# Designing a minibinder for a GCN5-related N-acetyltransferase

This site on a GCN5-related N-acetyltransferase from Paenibacillaceae posed a problem of mixed chemistry. Aromatic and aliphatic side chains lay among histidines, polar loops and charges of both signs, so a binder had to cover nonpolar surface without stranding polar groups away from water.

Target sequence: MEVVRSTDSSTIARLNKAVHDLHYSLFPEYFKAYNYEEINQFFQKLMADNTSNHYFYLLHESGQALGYILFEIKQYHESAFKKSFKSIYVHQLSIIKESQSKGLGTLLMDKVCEFALEHGIPKIELDYWVNNETAGRFYHKQGFKKYREFLYKDLT

Starting minibinder, 85 residues: MMTIEEMYKELYESLSSQNNVDKLYELKKKIKEQYPKSELAKELVRLVNSYISDYMNYGPRRRISEDELEEVLERIKELLEKMEQ

Backbone model:
């Protein structure tokens, strides 16, 4: 098992299908059906920016890519109301369906924790949909704690 | 060559209405080309990148609130004014 930084947008866009299809199936009112070309082009543009604070790491087993994690070093600027701080924000974590529930998500998250410690960044943040109970259990096992809620109200 | 005023106007429109991701990539490219050695321009590009990446997040995050957007736009304006100097 190897977890290495990557700029291989085509492989990552292919691996994205697992996490994208899950969200589309759970929340079709919010997510488009998977489109490889659009997603690959988005990743290509993001990766081409050498001033970007975005990081893609691939998980390989015996030369086969099985998943990836995408995270960002986020700087929250001071305002009249809030202090500034820095965190690692995890945007995406995807493991191919055939390899799920085998601890591979933990290997990817361990890399993010290692990265954060090496960079002196004391906090890792993410969000997920409450109806995605598998993600909730995984993140709880990883030591994440809830400290924000994002709420909505339909008026029609 | 875009003026600082033109850059602010296009960033404002792209961030405040619908977040046109393609437009933000275009603006980012122009800023980097026009100010290739400016540390202030790098900070501005990082702010833009942070907002682009929020659109690829699978969680329930939505467009930032009006108050949060106003704070970001104020920071963008400060950076652009300093870059002009």
């Amino acid at each position: 098992m190897e977890v290495v930084r990557s700029t291989d947008s085509s492989t990552i866009a292919r691996l994205n299908k697992a996490v994208h299809d899950l969200h589309y199936s759970l929340f079709p009112e919010y997510f488009k059906a998977y489109n490889y070309e659009e997603i690959n082009q988005f990743f290509q543009k993001l990766m081409a920016d050498n001033t970007s604070n975005h990081y893609f790491y691939l998980l390989h087993e015996s030369g086969q890519a099985l998943g990836y994690i995408l995270f960002e070093i986020k700087q929250y600027h001071e305002s009249a109301f809030k202090k500034s701080f820095k965190s690692i924000y995890v945007h995406q974590l995807s493991i191919i369906k055939e390899s799920q529930s085998k601890g591979l998500g933990t290997l990817l998250m361990d890399k993010v924790c290692e990265f954060a410690l090496e960079h002196g960044i004391p906090k890792i943040e993410l969000d997920y949909w409450v109806n995605n109970e598998t993600a909730g259990r995984f993140y709880h096992k990883q030591g994440f704690k809830k400290y924000r809620e994002f709420l909505y109200k339909d008026l029609t | 060559m875009m003026t600082i005023e033109e850059m602010y106007k296009e960033l404002y429109e792209s961030l405040s209405s619908q977040n046109n991701v393609d437009k933000l990539y275009e603006l980012k490219k122009k800023i980097k080309e026009q100010y290739p050695k400016s540390e202030l321009a790098k900070e501005l590009v990082r702010l833009v990148n942070s907002y682009i990446s929020d659109y690829m997040n699978y969680g329930p995050r939505r467009r930032i609130s009006e108050d949060e957007l106003e704070e970001v736009l104020e920071r963008i304006k400060e950076l652009l004014e300093k870059m002009e100097q």

None of these binders was made or assayed; all structures and outcomes were computed. Each mutant was built from, and compared with, the best design so far, called the incumbent.

## Tyr25Phe, Val45Ile, Asn49Lys and Asn57Leu

According to the structural model, these substitutions increased binding, and they were carried forward. The starting design had no reliable placement on the target, whereas the mutant docked. Phe25 in binder helix 2 lay against target Phe42 and Lys45. In helix 3, Leu57 met target Phe42 and His91, while Ile45 grazed target Thr51. Binder Lys49 hydrogen-bonded to the backbone of target Leu46 and formed a salt bridge with target Asp49. Nonpolar cover beside a charged anchor plausibly settled the pose, though no substitution could be credited alone.

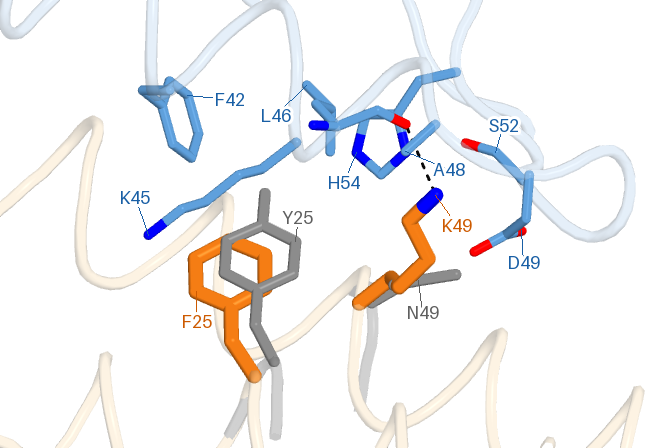
Asn49Lys and Tyr25Phe, with old side chains gray and new ones orange, near target Phe42, Lys45, Leu46 and Asp49 in blue. In every panel, a dashed line is a polar contact in that particular model; the text counts only contacts that most of the models share.

## Arg46Trp and Ile64Leu

This mutant's predicted affinity was lower than the incumbent's, and it was set aside. Arg46 in binder helix 3 had rested on target Thr51 and Asn53, while binder loop residue Ile64 had no lasting contact. The mutant could not be placed reliably, perhaps because a rigid indole suited that polar target loop poorly.

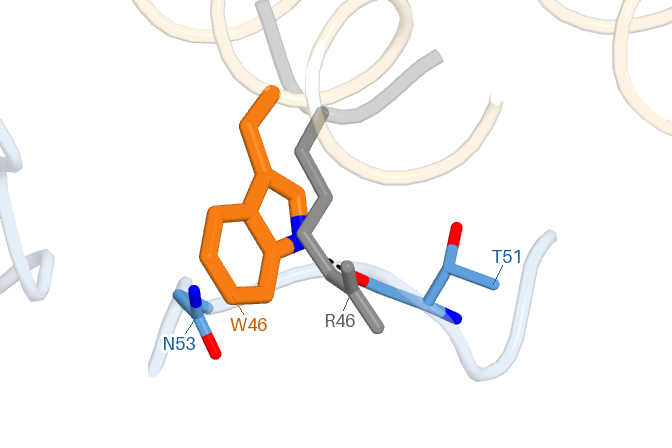
Arg46Trp beside target Thr51 and Asn53.

## Phe25Leu, Lys49Gly, Ser50Thr and Asp67Lys

The computed effect on binding was strongly unfavorable, so the incumbent stood. No dependable pose remained. Glycine removed the binder's Lys49 anchor, and leucine replaced the ring lying on target Phe42. Binder Ser50 had hydrogen-bonded to target Glu72 and Lys74, and Asp67 in helix 4 had touched target Phe81. Glycine may also have loosened helix 3, but the causes could not be separated.

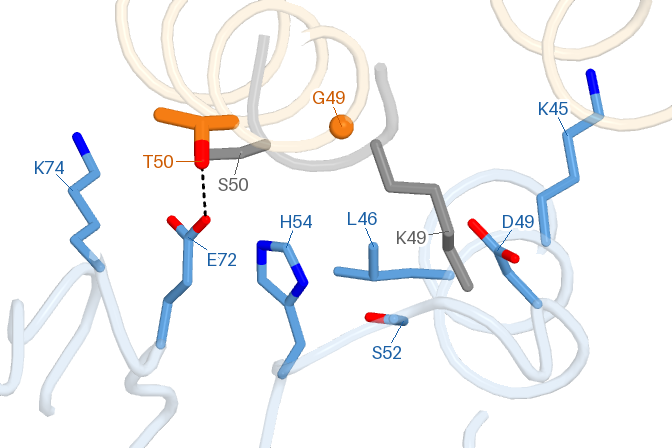
Lys49Gly and Ser50Thr near target Leu46, Asp49, Glu72 and Lys74.

## Met56Phe and Glu71Arg

In the model, this pair sharply decreased binding and was discarded. Met56 in binder helix 3 had leaned on target Phe42, and Glu71 in helix 4 had hydrogen-bonded to target Ser79. The mutant lacked a convincing bound arrangement, possibly through crowding by the new ring, the charge reversal, or both.

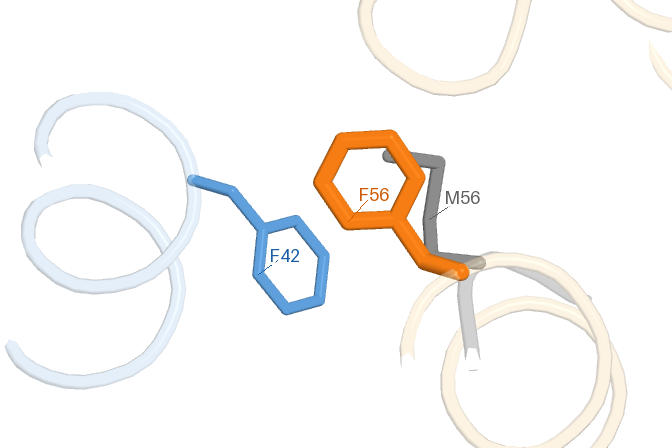
Met56Phe beside target Phe42.

## Ser53Thr and Met56Ala

Predicted affinity was higher with this pair, which entered the incumbent. In binder helix 3, Thr53 kept serine's hydrogen bond to target His54 and added packing against target Leu46 and His91. Binder Ala56 still reached target Phe42, now joined by binder Ile52, although some contacts elsewhere disappeared. An extra methyl group at one position and less bulk at the other may have seated the helix better.

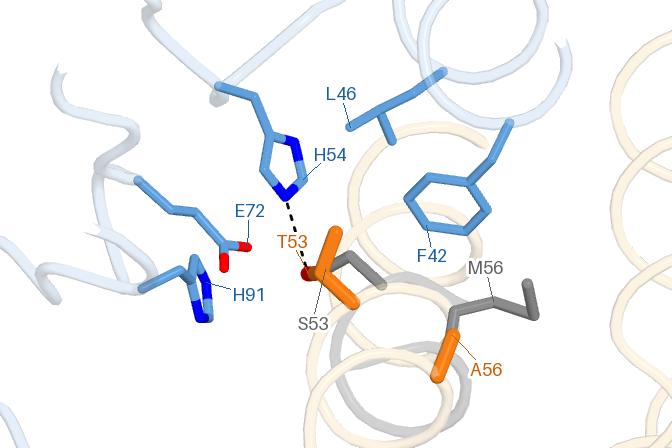
Ser53Thr and Met56Ala near target Phe42, Leu46, His54 and His91.

## Arg63Ile, Glu68Val and Arg75Ile

The predicted effect of these substitutions was unfavorable, and none was kept. Binder loop residue Arg63 had hydrogen-bonded to target Tyr89, and Glu68 in helix 4 had formed salt bridges with target Lys82 and Arg148. Their nonpolar replacements found no stable partners, while Ile75 preserved contact with target His77. The lost polar interactions probably outweighed any relief of repulsion between binder Arg63 and target Lys74.

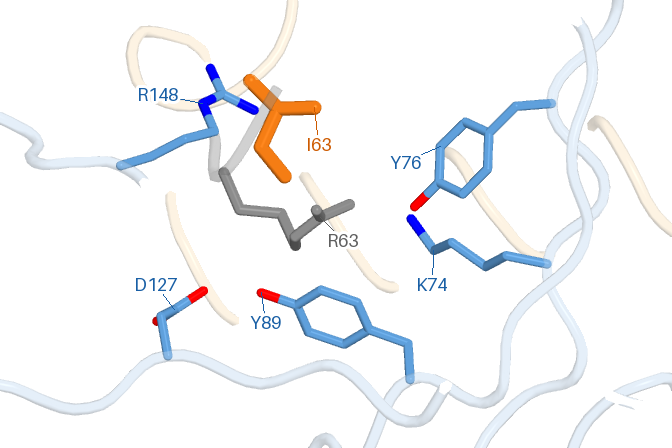
Arg63Ile near target Lys74, Tyr89 and Asp127.

## Ser16Thr and Pro60Gly

The model indicated increased binding for this pair, and both were retained. Position 16 in binder helix 1 made no persistent target contact before or after. In the binder loop, Gly60 only brushed target Tyr30, where proline had packed, and neighboring Arg61 took up that contact. Added flexibility may have helped, but the contacts did not clearly explain the gain.

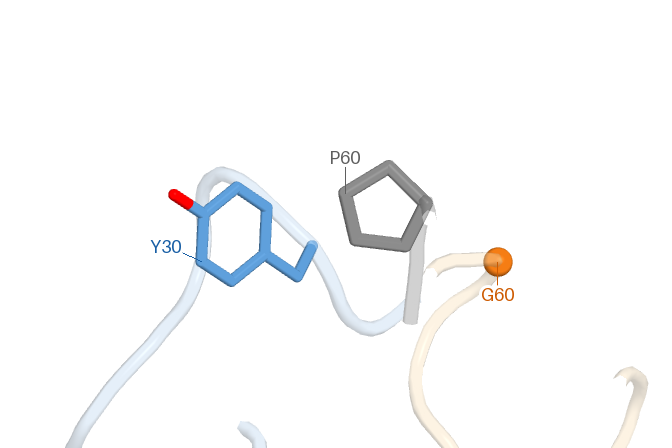
Pro60Gly beside target Tyr30.

## Phe25Asn, Arg61Tyr, Glu71Ala and Arg75Phe

This mutant's modelled affinity was far lower, and it was rejected. Binder Asn25 gave up the ring's packing on target Phe42, Lys45 and Leu46. Binder Ala71 touched target His77 and Ser79 but lost glutamate's salt bridge to target Lys82. The new aromatics at 61 and 75 kept the existing target partners, Tyr30 and His77. Lost nonpolar cover and lost charge pairing were both plausible causes.

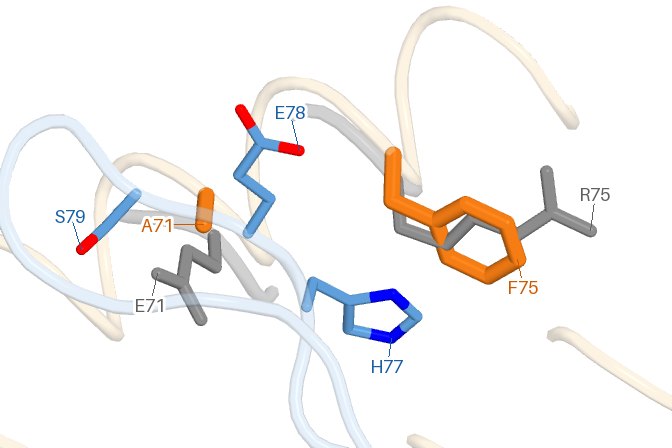
Glu71Ala and Arg75Phe near target His77, Glu78 and Ser79, with the old binder laid onto the new pose.

## Lys28Asp and Lys42Glu

The computed verdict on these charge reversals was favorable, making this mutant the incumbent. Position 28 in binder helix 2 lost its salt bridge to target Asp49, and position 42 in helix 3 now only skimmed target Thr51. Binder Lys49 also left target Asp49, gaining hydrogen bonds to target Thr51 and the backbone of target Ala48. That rearrangement may have repaid the lost salt bridges.

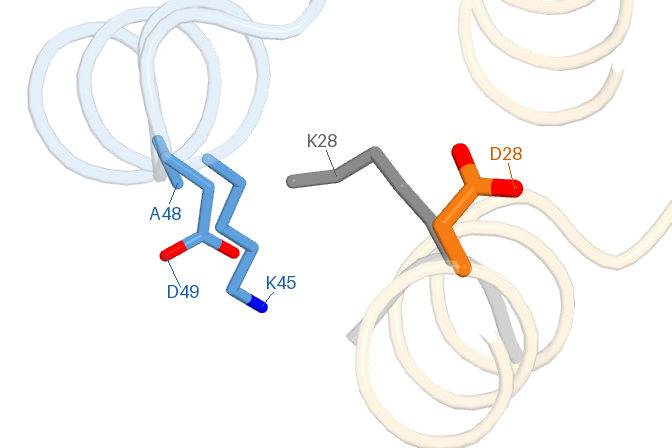
Lys28Asp near target Lys45, Ala48 and Asp49.

## Asp22Asn, Lys32Tyr, Ile45Gln and Arg46Met

According to the model, this set decreased binding, and it was dropped. Neutralizing Asp22 in binder helix 2 removed a salt bridge to target Lys45. Binder Met46 kept target Asn53 but lost Thr51 and Ser52, while binder Tyr32 touched target Asp49 as lysine had. New hydrogen bonds from binder Gln45 to target Asp49 and Thr51 apparently did not compensate.

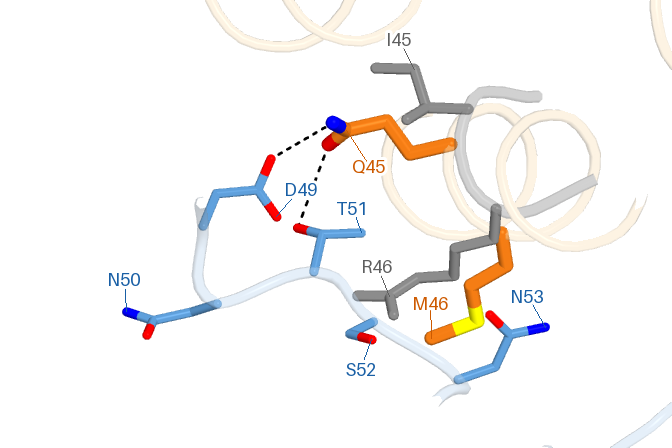
Arg46Met and Ile45Gln along target residues Asp49 to Asn53.

## Tyr58Pro and Glu81Asp

Expected affinity was lower for this pair, leaving the incumbent unchanged. Binder loop residue Tyr58 had hydrogen-bonded to target His91. Proline instead met target His23 and Phe31, and its backbone bonded to target Trp129. Position 81 in helix 4 had no steady partner in either form. Binder Lys49 and Leu57 also lost contacts, suggesting that the altered loop disturbed helix 3.

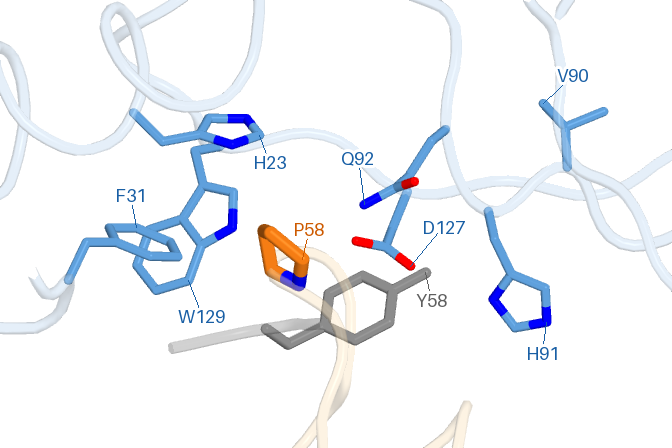
Tyr58Pro near target His23, Phe31, His91 and Trp129.

## Ile45Leu and Gly59Val

The prediction for this pair was strongly unfavorable, and neither was adopted. Local contacts changed little: binder Leu45 still met target Thr51, and loop residue Val59 grazed target Tyr30, though no longer Phe31. However, binder Lys49 lost its bonds to the target backbone, and binder Tyr58 its bond to target His91. The loop may have needed a conformation that glycine adopts more readily than valine.

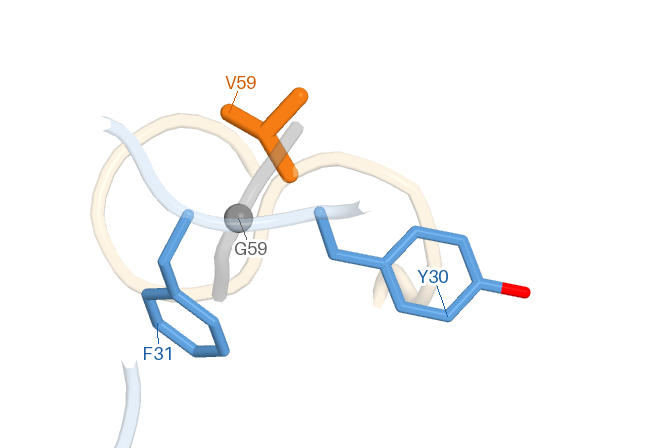
Gly59Val beside target Tyr30 and Phe31.

## Lys32Phe, Ser38Asp and Leu47Val

Modelled binding increased with these substitutions, and all were carried forward. Phe32 in binder helix 2 covered target Thr51 as well as the Asp49 that lysine had touched. Binder Lys49 gained a hydrogen bond to the backbone of target Lys45. Binder positions 38, in a loop, and 47, in helix 3, had no sustained contact before or after. The ring offered the most direct explanation, although indirect effects remained possible.

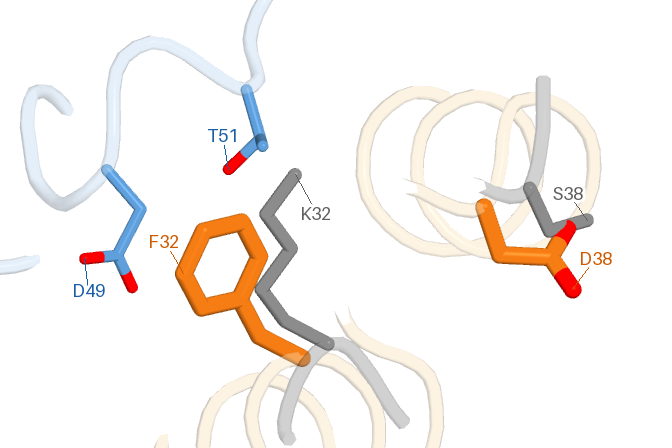
Lys32Phe and Ser38Asp, shown with target Asp49 and Thr51.

## Arg46Gln, Leu57Gln and Arg63Trp

Predicted affinity fell far below the incumbent's, and the mutant was discarded. Both glutamines added hydrogen bonds, Gln46 to target Thr51 and Asn53, and Gln57 to target His91 and Gln92. Yet position 57 now pressed a polar amide against target Phe42, and binder Trp63 lost arginine's bond to target Tyr89 and salt bridge to target Asp127. The new bonds probably could not repay those losses and the cost of stripping water from the amides.

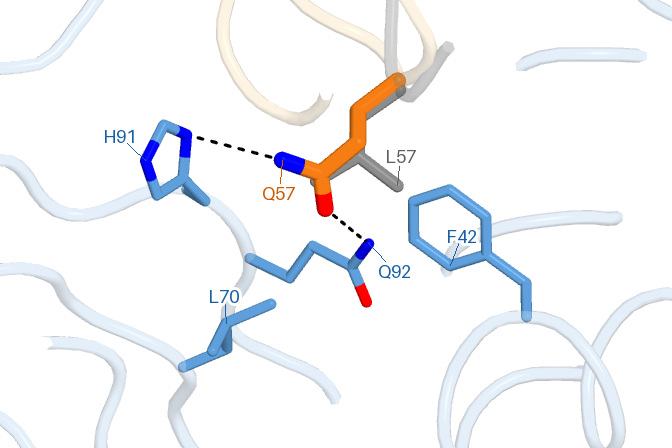
Leu57Gln near target Phe42, Leu70, His91 and Gln92.

## Phe25His and Glu71Gln

The computed call was strongly unfavorable, so the incumbent remained. Binder His25 kept contact with target Lys45 but lost Phe42 and Leu46. Binder Gln71 touched target Ser79 without glutamate's hydrogen bond there or its salt bridge to target Lys82. Both replacements roughly preserved shape, suggesting that nonpolar character at 25, charge at 71, or both mattered.

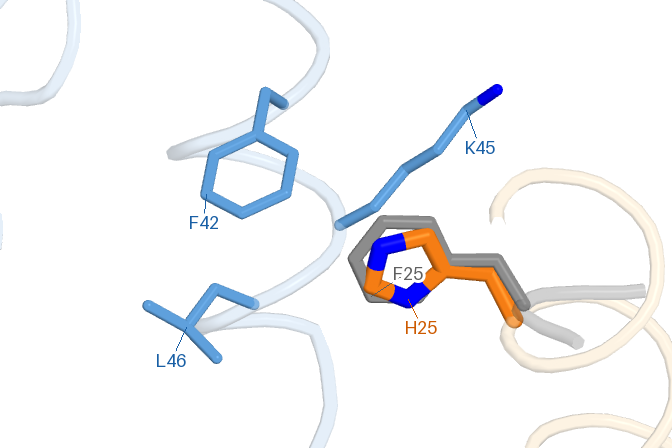
Phe25His beside target Phe42, Lys45 and Leu46.

## The resulting design and the target's preferences

The best design overall was the mutant that added Lys32Phe, Ser38Asp and Leu47Val, and it was predicted to bind far better than the start. It also carried Ser16Thr, Tyr25Phe, Lys28Asp, Lys42Glu, Val45Ile, Asn49Lys, Ser53Thr, Met56Ala, Asn57Leu and Pro60Gly.

Final sequence: MMTIEEMYKELYESLTSQNNVDKLFELDKKIFEQYPKDELAEELIRVVKSYITDYALYGGRRRISEDELEEVLERIKELLEKMEQ

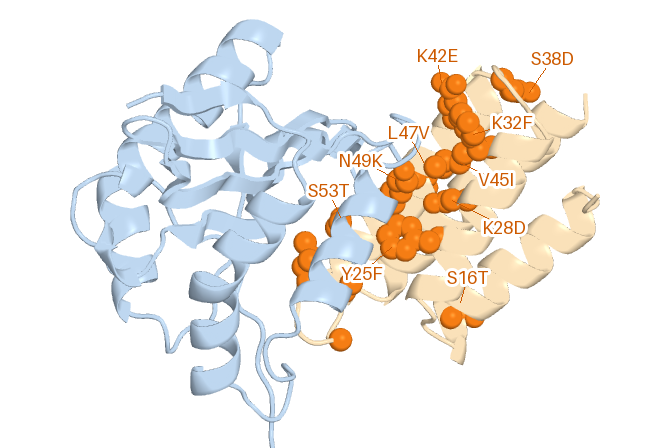
The final complex, with the target pale blue, the binder pale orange and side chains that differ from the start as orange spheres.

The predictions favored nonpolar cover over target Phe42 and Leu46, supplied by binder Val21, Phe25, Ile52, Leu57 and a small Ala56, with Thr53 both packing there and bonding to target His54. Along target residues 45 to 52, they favored binder Lys49 as a hydrogen-bond donor, flanked by Phe32, Ile45 and Arg46. Complementary charges surrounded this core: binder Asp22, Asp54, Arg63, Glu68 and Glu71 paired respectively with target Lys45, Lys74, Asp127, Arg148 and Lys82.

Because substitutions always came in groups, each positional preference remained an inference. Within that limit, the predictions disfavored polar residues at binder positions 25 and 57, large rings at 46 and 56, replacement of loop residues Tyr58 and Gly59, and loss of the charged side chains at 22, 49, 63, 68 and 71.